Substitutions at the Modelled Interface Between an Antibody Fv and a Bacterial VOC Family Protein

The target is a VOC family protein from bacteria, and the sequence used here may be one domain of it. The VOC (vicinal oxygen chelate) superfamily is best known for its metal-dependent enzymes.

Target sequence: MGAPVEWFDIMGKDGEQLKKFYSSLFGWKINSDNPMNYGVTDTDSGRGIGGGIATDEQGQPSVTIYITVKDINAKLKEIKTSGGSVLIERTVIPEMVTFAIFSDPDGNKIGLVEETECHDG

The binder is an antibody Fv, with its heavy chain variable domain written HC and its light chain variable domain LC. Residues are numbered sequentially along each chain.

Starting design: VH: QVQLVQSGSELKKPGASVKVSCKASGYISKYLIINWVRQAPGQGLEWMGWISFENSKLTYAQGFTGRFVFSLDTSVSTAYLQISSLKAEDTAVYYCAREIFLPGLPNHTNGGFDVWGQGTTVTVSS VL: DIQMTQSPSTLSASVGDRVTITCRASQSVFSYLAWYQQKPGKAPKLLIYKASRLQSGVPSRFSGSGSGTEFTLTISSLQPDDFATYYCQQYWEFPYTFGQGTKLEIK

This is the structural model for those sequences.
């Protein structure tokens, strides 16, 4: 029973160019109707995962995945003992999300999202 | 816990103006977006547009690009809807409703409008 | 613009019934679909978001399903408090649009 990957981010120097690239080549519908011009896509209706595409403020290209876990603090302790490090500690954004960012042993930056109780529905 | 409290109902004559306020209280996220929704008597809900507390960016729905103006006073956590040159067809209940948008995370939105103001009835008659 | 069409427009049912309300989008909104309940003289209340997620404080007899262009709101055992008008709303892209509403009348 593994923890699922439920989101991705594709970031780069020119987020508008990236949105055009992925939409034209893979048929992604990307919606940026929000104050931050963050491109949201569901990639394929009915399967796979959704994600975001946007400009990185520092111009750094990256692909990040987000793993959903039950207890971020417990997972971060396991990560630290397994050769990873914490980049952003457990952070609660009220009524929205609880997340963290860690670095794996090779330096990849990976997100964690804490599972919400409403999912159990 | 966020609440949205709107200004009281207004009775106006054609050609006048009205300014509806929507004050947010409780925990106010900088990611707060206020959506304005109109409901004419006996009719359904109609999205008018939104304004963002983060950067004051706004969008009007097509039919609301003229006489309708959204604004903010962030010092008192209040959004405003101003309607000028009032017409009889502007008679409706006007709601403000909360949306939260947080870019770069899987829960980039809290999903729908989870907090609504109580509504402000604007009646335009001769 | 994405048109949202609800059916039926009016529904009469008895306490204890299972009722289903359908919402169709003119093009895919994926799972960016919300359901609201509105009682006379009151503001709408969010019931369901992300097509199937139950809003906090909403009774578990309410549920939502669907994705893409077809969505349903189900009340598993109708209660007297459920007399209201129900709206679906897409929030995938601007302009956000609501269905025309379904009035649920309790016999």

All structures and outcomes below come from computation, and no binding has been measured in the laboratory.

In the starting model, CDR-H3 lies across the target's strands. HC F101 rests against target N34, Y38 and V40, HC L105 against Y66 and F99, and HC P106 against W7, Y66 and V113. CDR-H1 and CDR-H2 cover the loop around target P35, chiefly through HC I33, W50, S52 and K57. At the other edge, HC R98 forms a salt bridge with target E95, while HC D114 brings a like charge close to the same residue. The light chain contributes less: LC F30 and W92 contact target K29 and its surroundings, and LC F94 sits against target D33. Each variant below is built on the best design so far and compared with it.

1. The first variant carries the substitution HC K57L in CDR-H2. In the starting design, K57 lies against target P35. The variant underperforms the starting design in silico, which therefore stays the best design so far. L57 has only a marginal contact with P35, and HC N107 also loses its contact with target V97. A likely reason is that leucine is shorter than lysine and covers less of the proline.

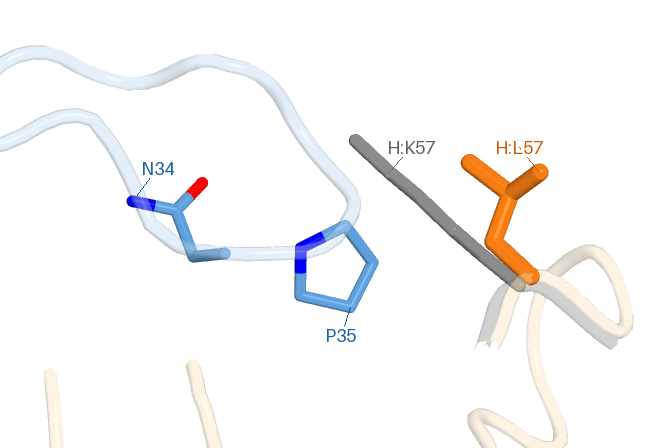
Close-up of HC K57L with target residues N34 and P35; the old side chain is gray, the new one orange and the target blue. In every panel, a dashed line is a polar contact in that particular model; the text follows the consensus of the predictions, so the two can differ.

2. The next variant combines HC P106W in CDR-H3 with LC R53Y in CDR-L2. P106 touches target W7, Y66 and V113, whereas R53 has no steady contact with the target. The pair is disfavored by the calculation, and the starting design is retained. W106 meets W7 and V40, Y53 still finds no steady partner, and the binder shifts on the target. HC F101 gains M36, HC N107 exchanges V97 for W7, and HC H108 gains V97, but HC L102 loses I93 and HC G104 loses its backbone hydrogen bond to Y66. The bulk of tryptophan may force the shift, although the two substitutions are not separated.

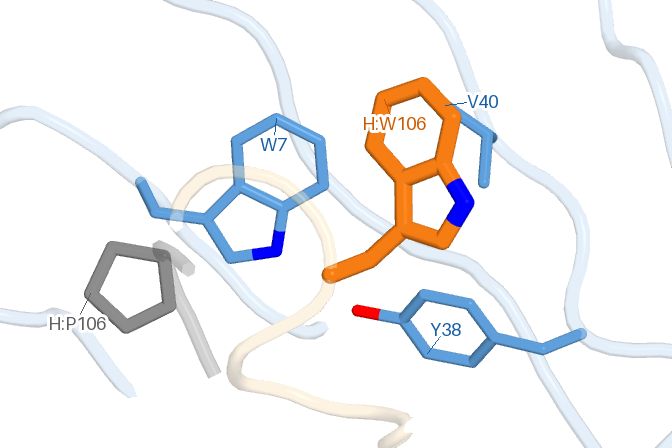
Close-up of HC P106W near target residues W7, Y38 and V40, with the old binder laid onto the new pose.

3. This variant joins HC G104S in CDR-H3 to LC F94V in CDR-L3. The backbone of G104 hydrogen-bonds to target Y66; F94 touches target D33 and also bonds to it through its backbone. The combination is predicted to be advantageous and becomes the best design so far. The backbone of S104 now hydrogen-bonds to both Y38 and Y66. V94 keeps its contact with D33 but loses the backbone bond, and LC F30 gains a contact with D44. The added bonding in CDR-H3 may contribute, but the model does not show which substitution deserves the credit.

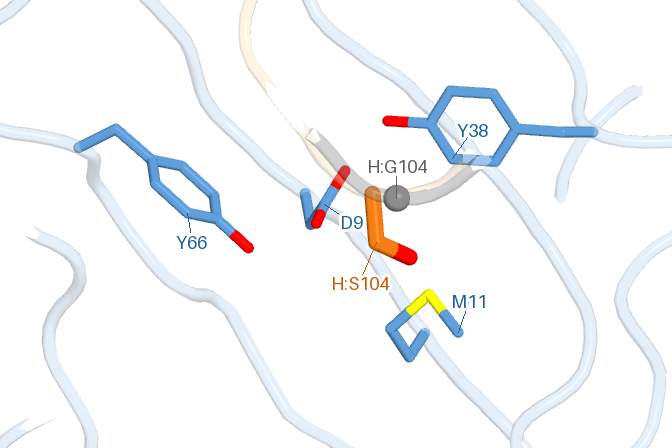
Close-up of HC G104S with target residues D9, M11, Y38 and Y66.

4. The substitution here is LC Y32F in CDR-L1. Y32 has only a slight contact with target V40. By the model, the variant is much less likely to bind, and the best design so far is unchanged. F32 has no steady contact with the target, and two backbone hydrogen bonds disappear from the heavy chain: HC S104 to Y38 and HC L105 to W7. The exchange removes a single hydroxyl group, so the loss of polarity may matter indirectly. The contacts at the position itself are too weak to explain so large a drop.

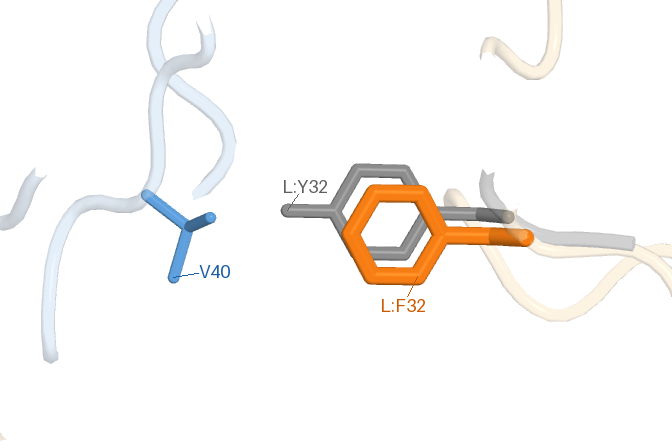
Close-up of LC Y32F with target residue V40.

5. This variant brings together HC S52V and HC K57L, both in CDR-H2. S52 rests against target P35; K57 does the same and, in the current best design, also hydrogen-bonds through its side chain to the backbone of N34. The calculation strongly disfavors the pair, and neither substitution is carried forward. The binder can no longer be placed reliably on the target, so there are no new contacts to interpret. Removing the lysine's polar, charged end may contribute, in keeping with the poor showing of K57L alone in the first variant. The effect of S52V remains unresolved.

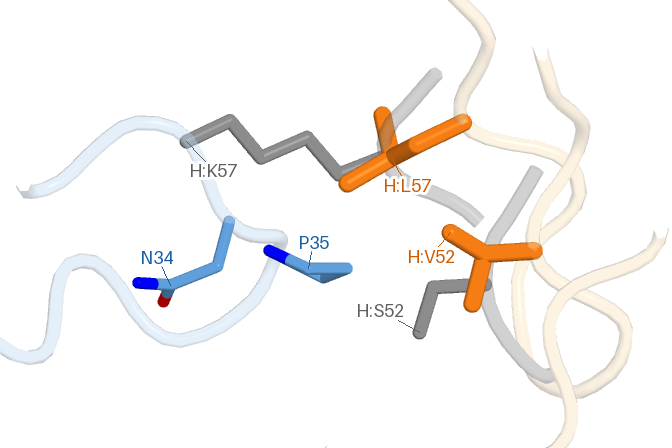
Close-up of HC S52V and HC K57L with target residues N34 and P35.

6. The substitution HC I33V lies in CDR-H1, where I33 sits against target P35. It is predicted to be tolerated, with an outcome about level with the best design so far, which is kept. V33 preserves the contact with P35. Around it, HC F101 gains P35 and M36 and HC H108 gains Y38, while HC P103 loses Y38 and the backbone bonds from HC S104 to Y38 and from HC L105 to W7 are lost. Isoleucine and valine are both hydrophobic and similar in size, which probably accounts for the small effect.

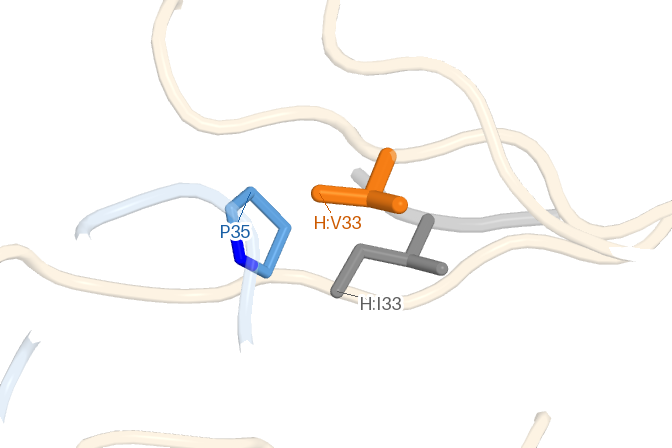
Close-up of HC I33V with target residue P35.

7. HC G111R places a long, charged side chain in CDR-H3, where G111 has no steady contact with the target. The variant outperforms its predecessor in silico and becomes the best design so far. The side chain of R111 hydrogen-bonds to the backbone of target E95. Arginine can reach where glycine has no side chain to offer, and its positive charge probably suits the neighborhood of an acidic residue.

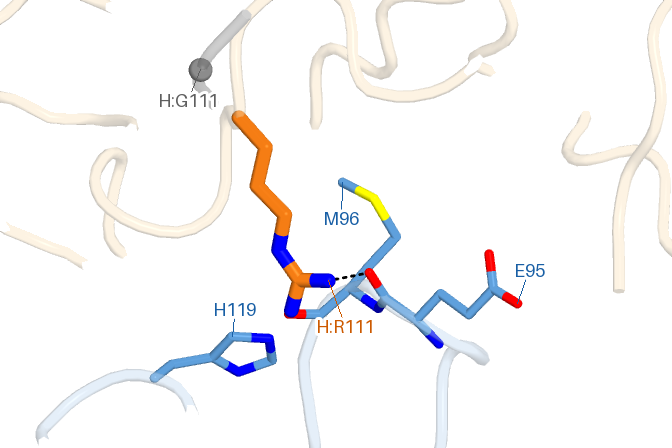
Close-up of HC G111R with target residues E95, M96 and H119.

8. The same position is changed again, this time by HC R111D. The arginine being replaced holds the backbone of target E95 through a hydrogen bond. The substitution is expected to reduce affinity, so R111 stays in the best design so far. D111 makes only a faint contact with E95. Aspartate is shorter than arginine and carries the same negative charge as E95, so repulsion is a plausible reason.

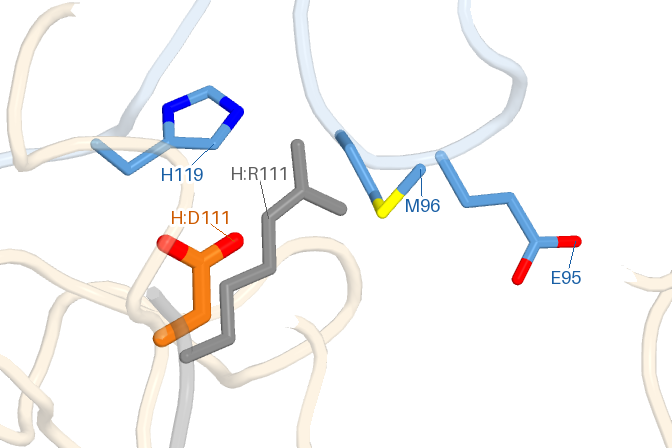
Close-up of HC R111D with target residues E95, M96 and H119.

9. HC F101N alters the part of CDR-H3 that rests on target N34, M36, Y38 and V40. The substitution is predicted to be severely damaging and is not kept. The model gives no dependable placement for this variant, so N101 cannot be assigned any contacts. Asparagine is smaller than phenylalanine, polar and not aromatic, and it probably cannot replace the broad hydrophobic surface that F101 lays over these residues.

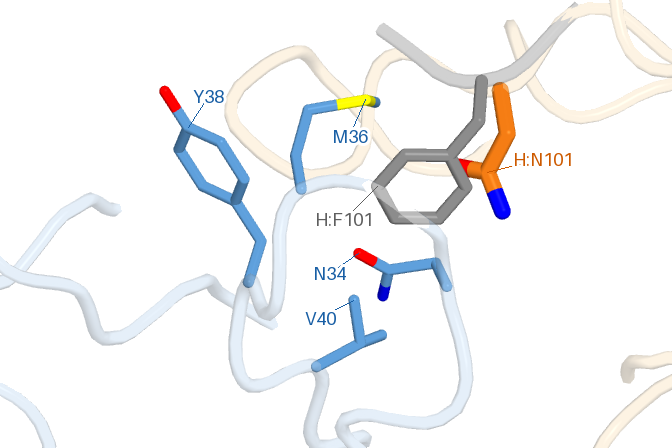
Close-up of HC F101N with target residues N34, M36, Y38 and V40.

10. Here HC W50V in CDR-H2 is paired with LC R53L in CDR-L2. W50 covers target N34 and P35, while R53 has a slight contact with H119. The variant falls far behind the best design so far, which stands. Once more the binder has no trustworthy position on the target. Losing the large aromatic surface of W50 is the likelier cause, given how little R53 touches, but the two substitutions were not tried apart.

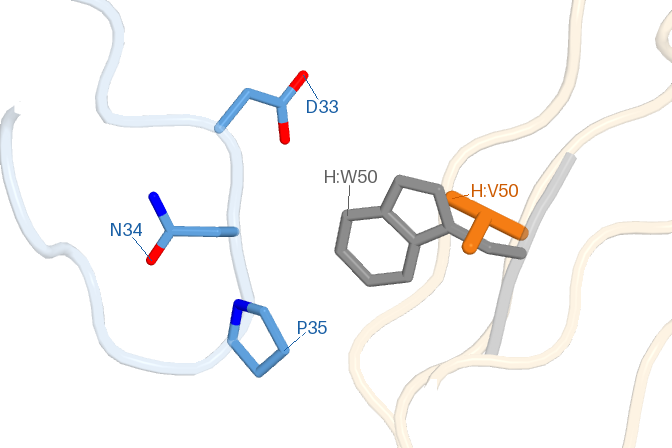
Close-up of HC W50V with target residues D33, N34 and P35.

11. HC L105V is a conservative substitution in CDR-H3. L105 lies against target F99, and its backbone hydrogen-bonds to W7. The calculation rates the variant as roughly equal to the best design so far, which is retained. V105 contacts V97 instead, without the bond to W7 or the contact with F99. One hydrophobic contact seems to stand in for another, as might be expected of two side chains so alike in character.

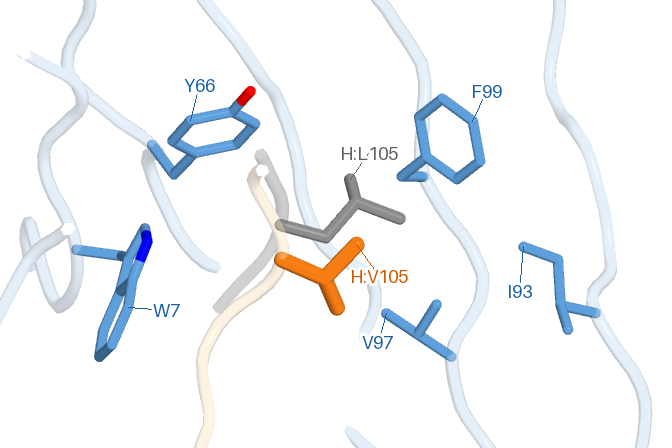
Close-up of HC L105V with target residues W7, Y66, I93, V97 and F99.

12. HC R98L removes a positive charge from CDR-H3, where R98 forms a salt bridge with target E95. The variant is less likely to bind, by the model, and R98 is kept. L98 has no steady contact with the target. The hydrogen bond from HC R111 to the backbone of E95 is also lost, and HC D114 no longer lies close to E95. Leucine has no charge with which to pair with glutamate, which probably explains at least part of the decline.

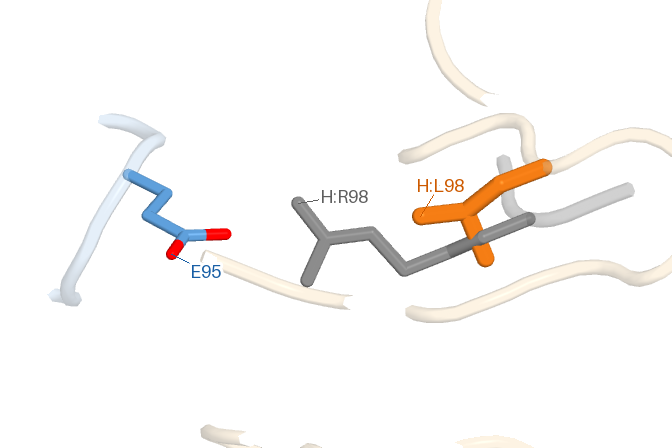
Close-up of HC R98L with target residue E95.

13. HC P106S returns to the position where tryptophan was tried earlier. P106 again touches target W7, Y66 and V113. The substitution is favored by the calculation and is carried forward as the best design so far. S106 itself makes only light contact with W7, Y38 and V40. Nearby, HC S104 gains a contact with Y66, and HC L105 and H108 each gain V97. Against this, HC R98 loses its salt bridge with E95, HC L102 loses M96, and S104 loses its backbone bond to Y66. A small side chain may leave its neighbors more room, consistent with the poor result for tryptophan, but the mixed contacts do not settle the matter.

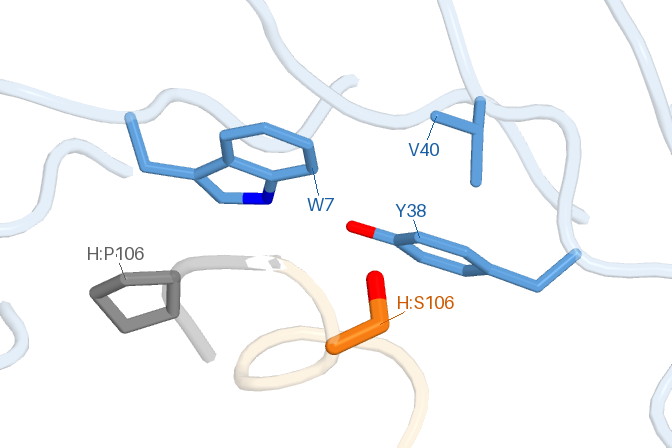
Close-up of HC P106S near target residues W7, Y38 and V40, with the old binder laid onto the new pose.

14. LC W92N changes CDR-L3, where W92 rests against target N31 and V40. The variant is expected to reduce affinity greatly, and W92 is retained. N92 forms a backbone hydrogen bond to N31 but no longer covers V40. Contacts elsewhere also vanish: HC Y31 with M36, HC F101 with V40, and LC F30 with D44. The small, polar asparagine probably cannot make up for the lost aromatic surface.

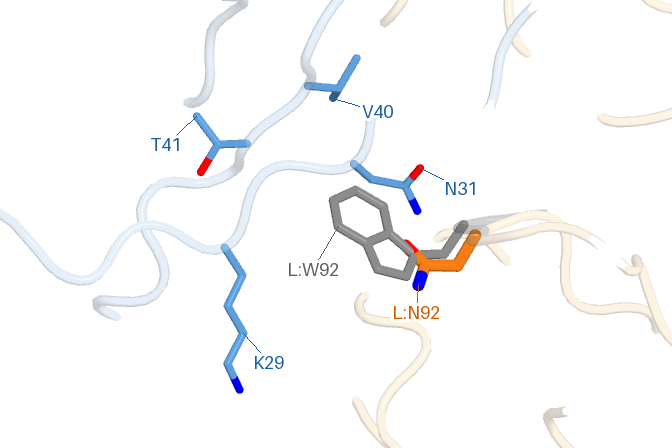
Close-up of LC W92N with target residues K29, N31, V40 and T41.

The best design overall is therefore the one completed by HC P106S. It differs from the starting design by HC G104S, P106S and G111R and by LC F94V, and it is predicted to be far better.

Final design: VH: QVQLVQSGSELKKPGASVKVSCKASGYISKYLIINWVRQAPGQGLEWMGWISFENSKLTYAQGFTGRFVFSLDTSVSTAYLQISSLKAEDTAVYYCAREIFLPSLSNHTNRGFDVWGQGTTVTVSS VL: DIQMTQSPSTLSASVGDRVTITCRASQSVFSYLAWYQQKPGKAPKLLIYKASRLQSGVPSRFSGSGSGTEFTLTISSLQPDDFATYYCQQYWEVPYTFGQGTKLEIK

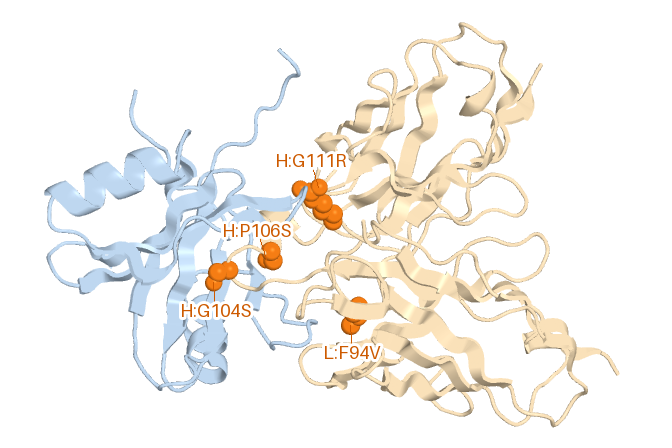
The whole final complex, with the target in pale blue, the binder in pale orange and the side chains that differ from the start as orange spheres.

Taken together, the predictions favor a binder that lays hydrophobic and aromatic side chains over the target's P35 loop and the neighboring strands. HC F101, against target N34, Y38 and V40, and LC W92, against N31 and V40, are best kept large and aromatic, since asparagine is strongly disfavored at both. HC W50 probably belongs with them, although it was changed only alongside another residue. HC I33 and L105 need a hydrophobic side chain but tolerate valine. HC K57 is better left as lysine, while S52 beside it was never tested alone.

Near target E95, the predictions favor positive charge. Arginine at HC 111 does better than glycine or aspartate, and in the final model its side chain hydrogen-bonds to the backbone of both E95 and M96. HC R98 is less clear-cut: leucine is disfavored there, yet the final model lacks the salt bridge to E95. At HC 106, serine is favored over proline and tryptophan over neither, so bulk is best avoided. HC S104 hydrogen-bonds to target W7, D9 and Y66 in the final model, but its benefit cannot be separated from that of LC F94V. LC Y32 is best left alone, even though its few contacts do not show why.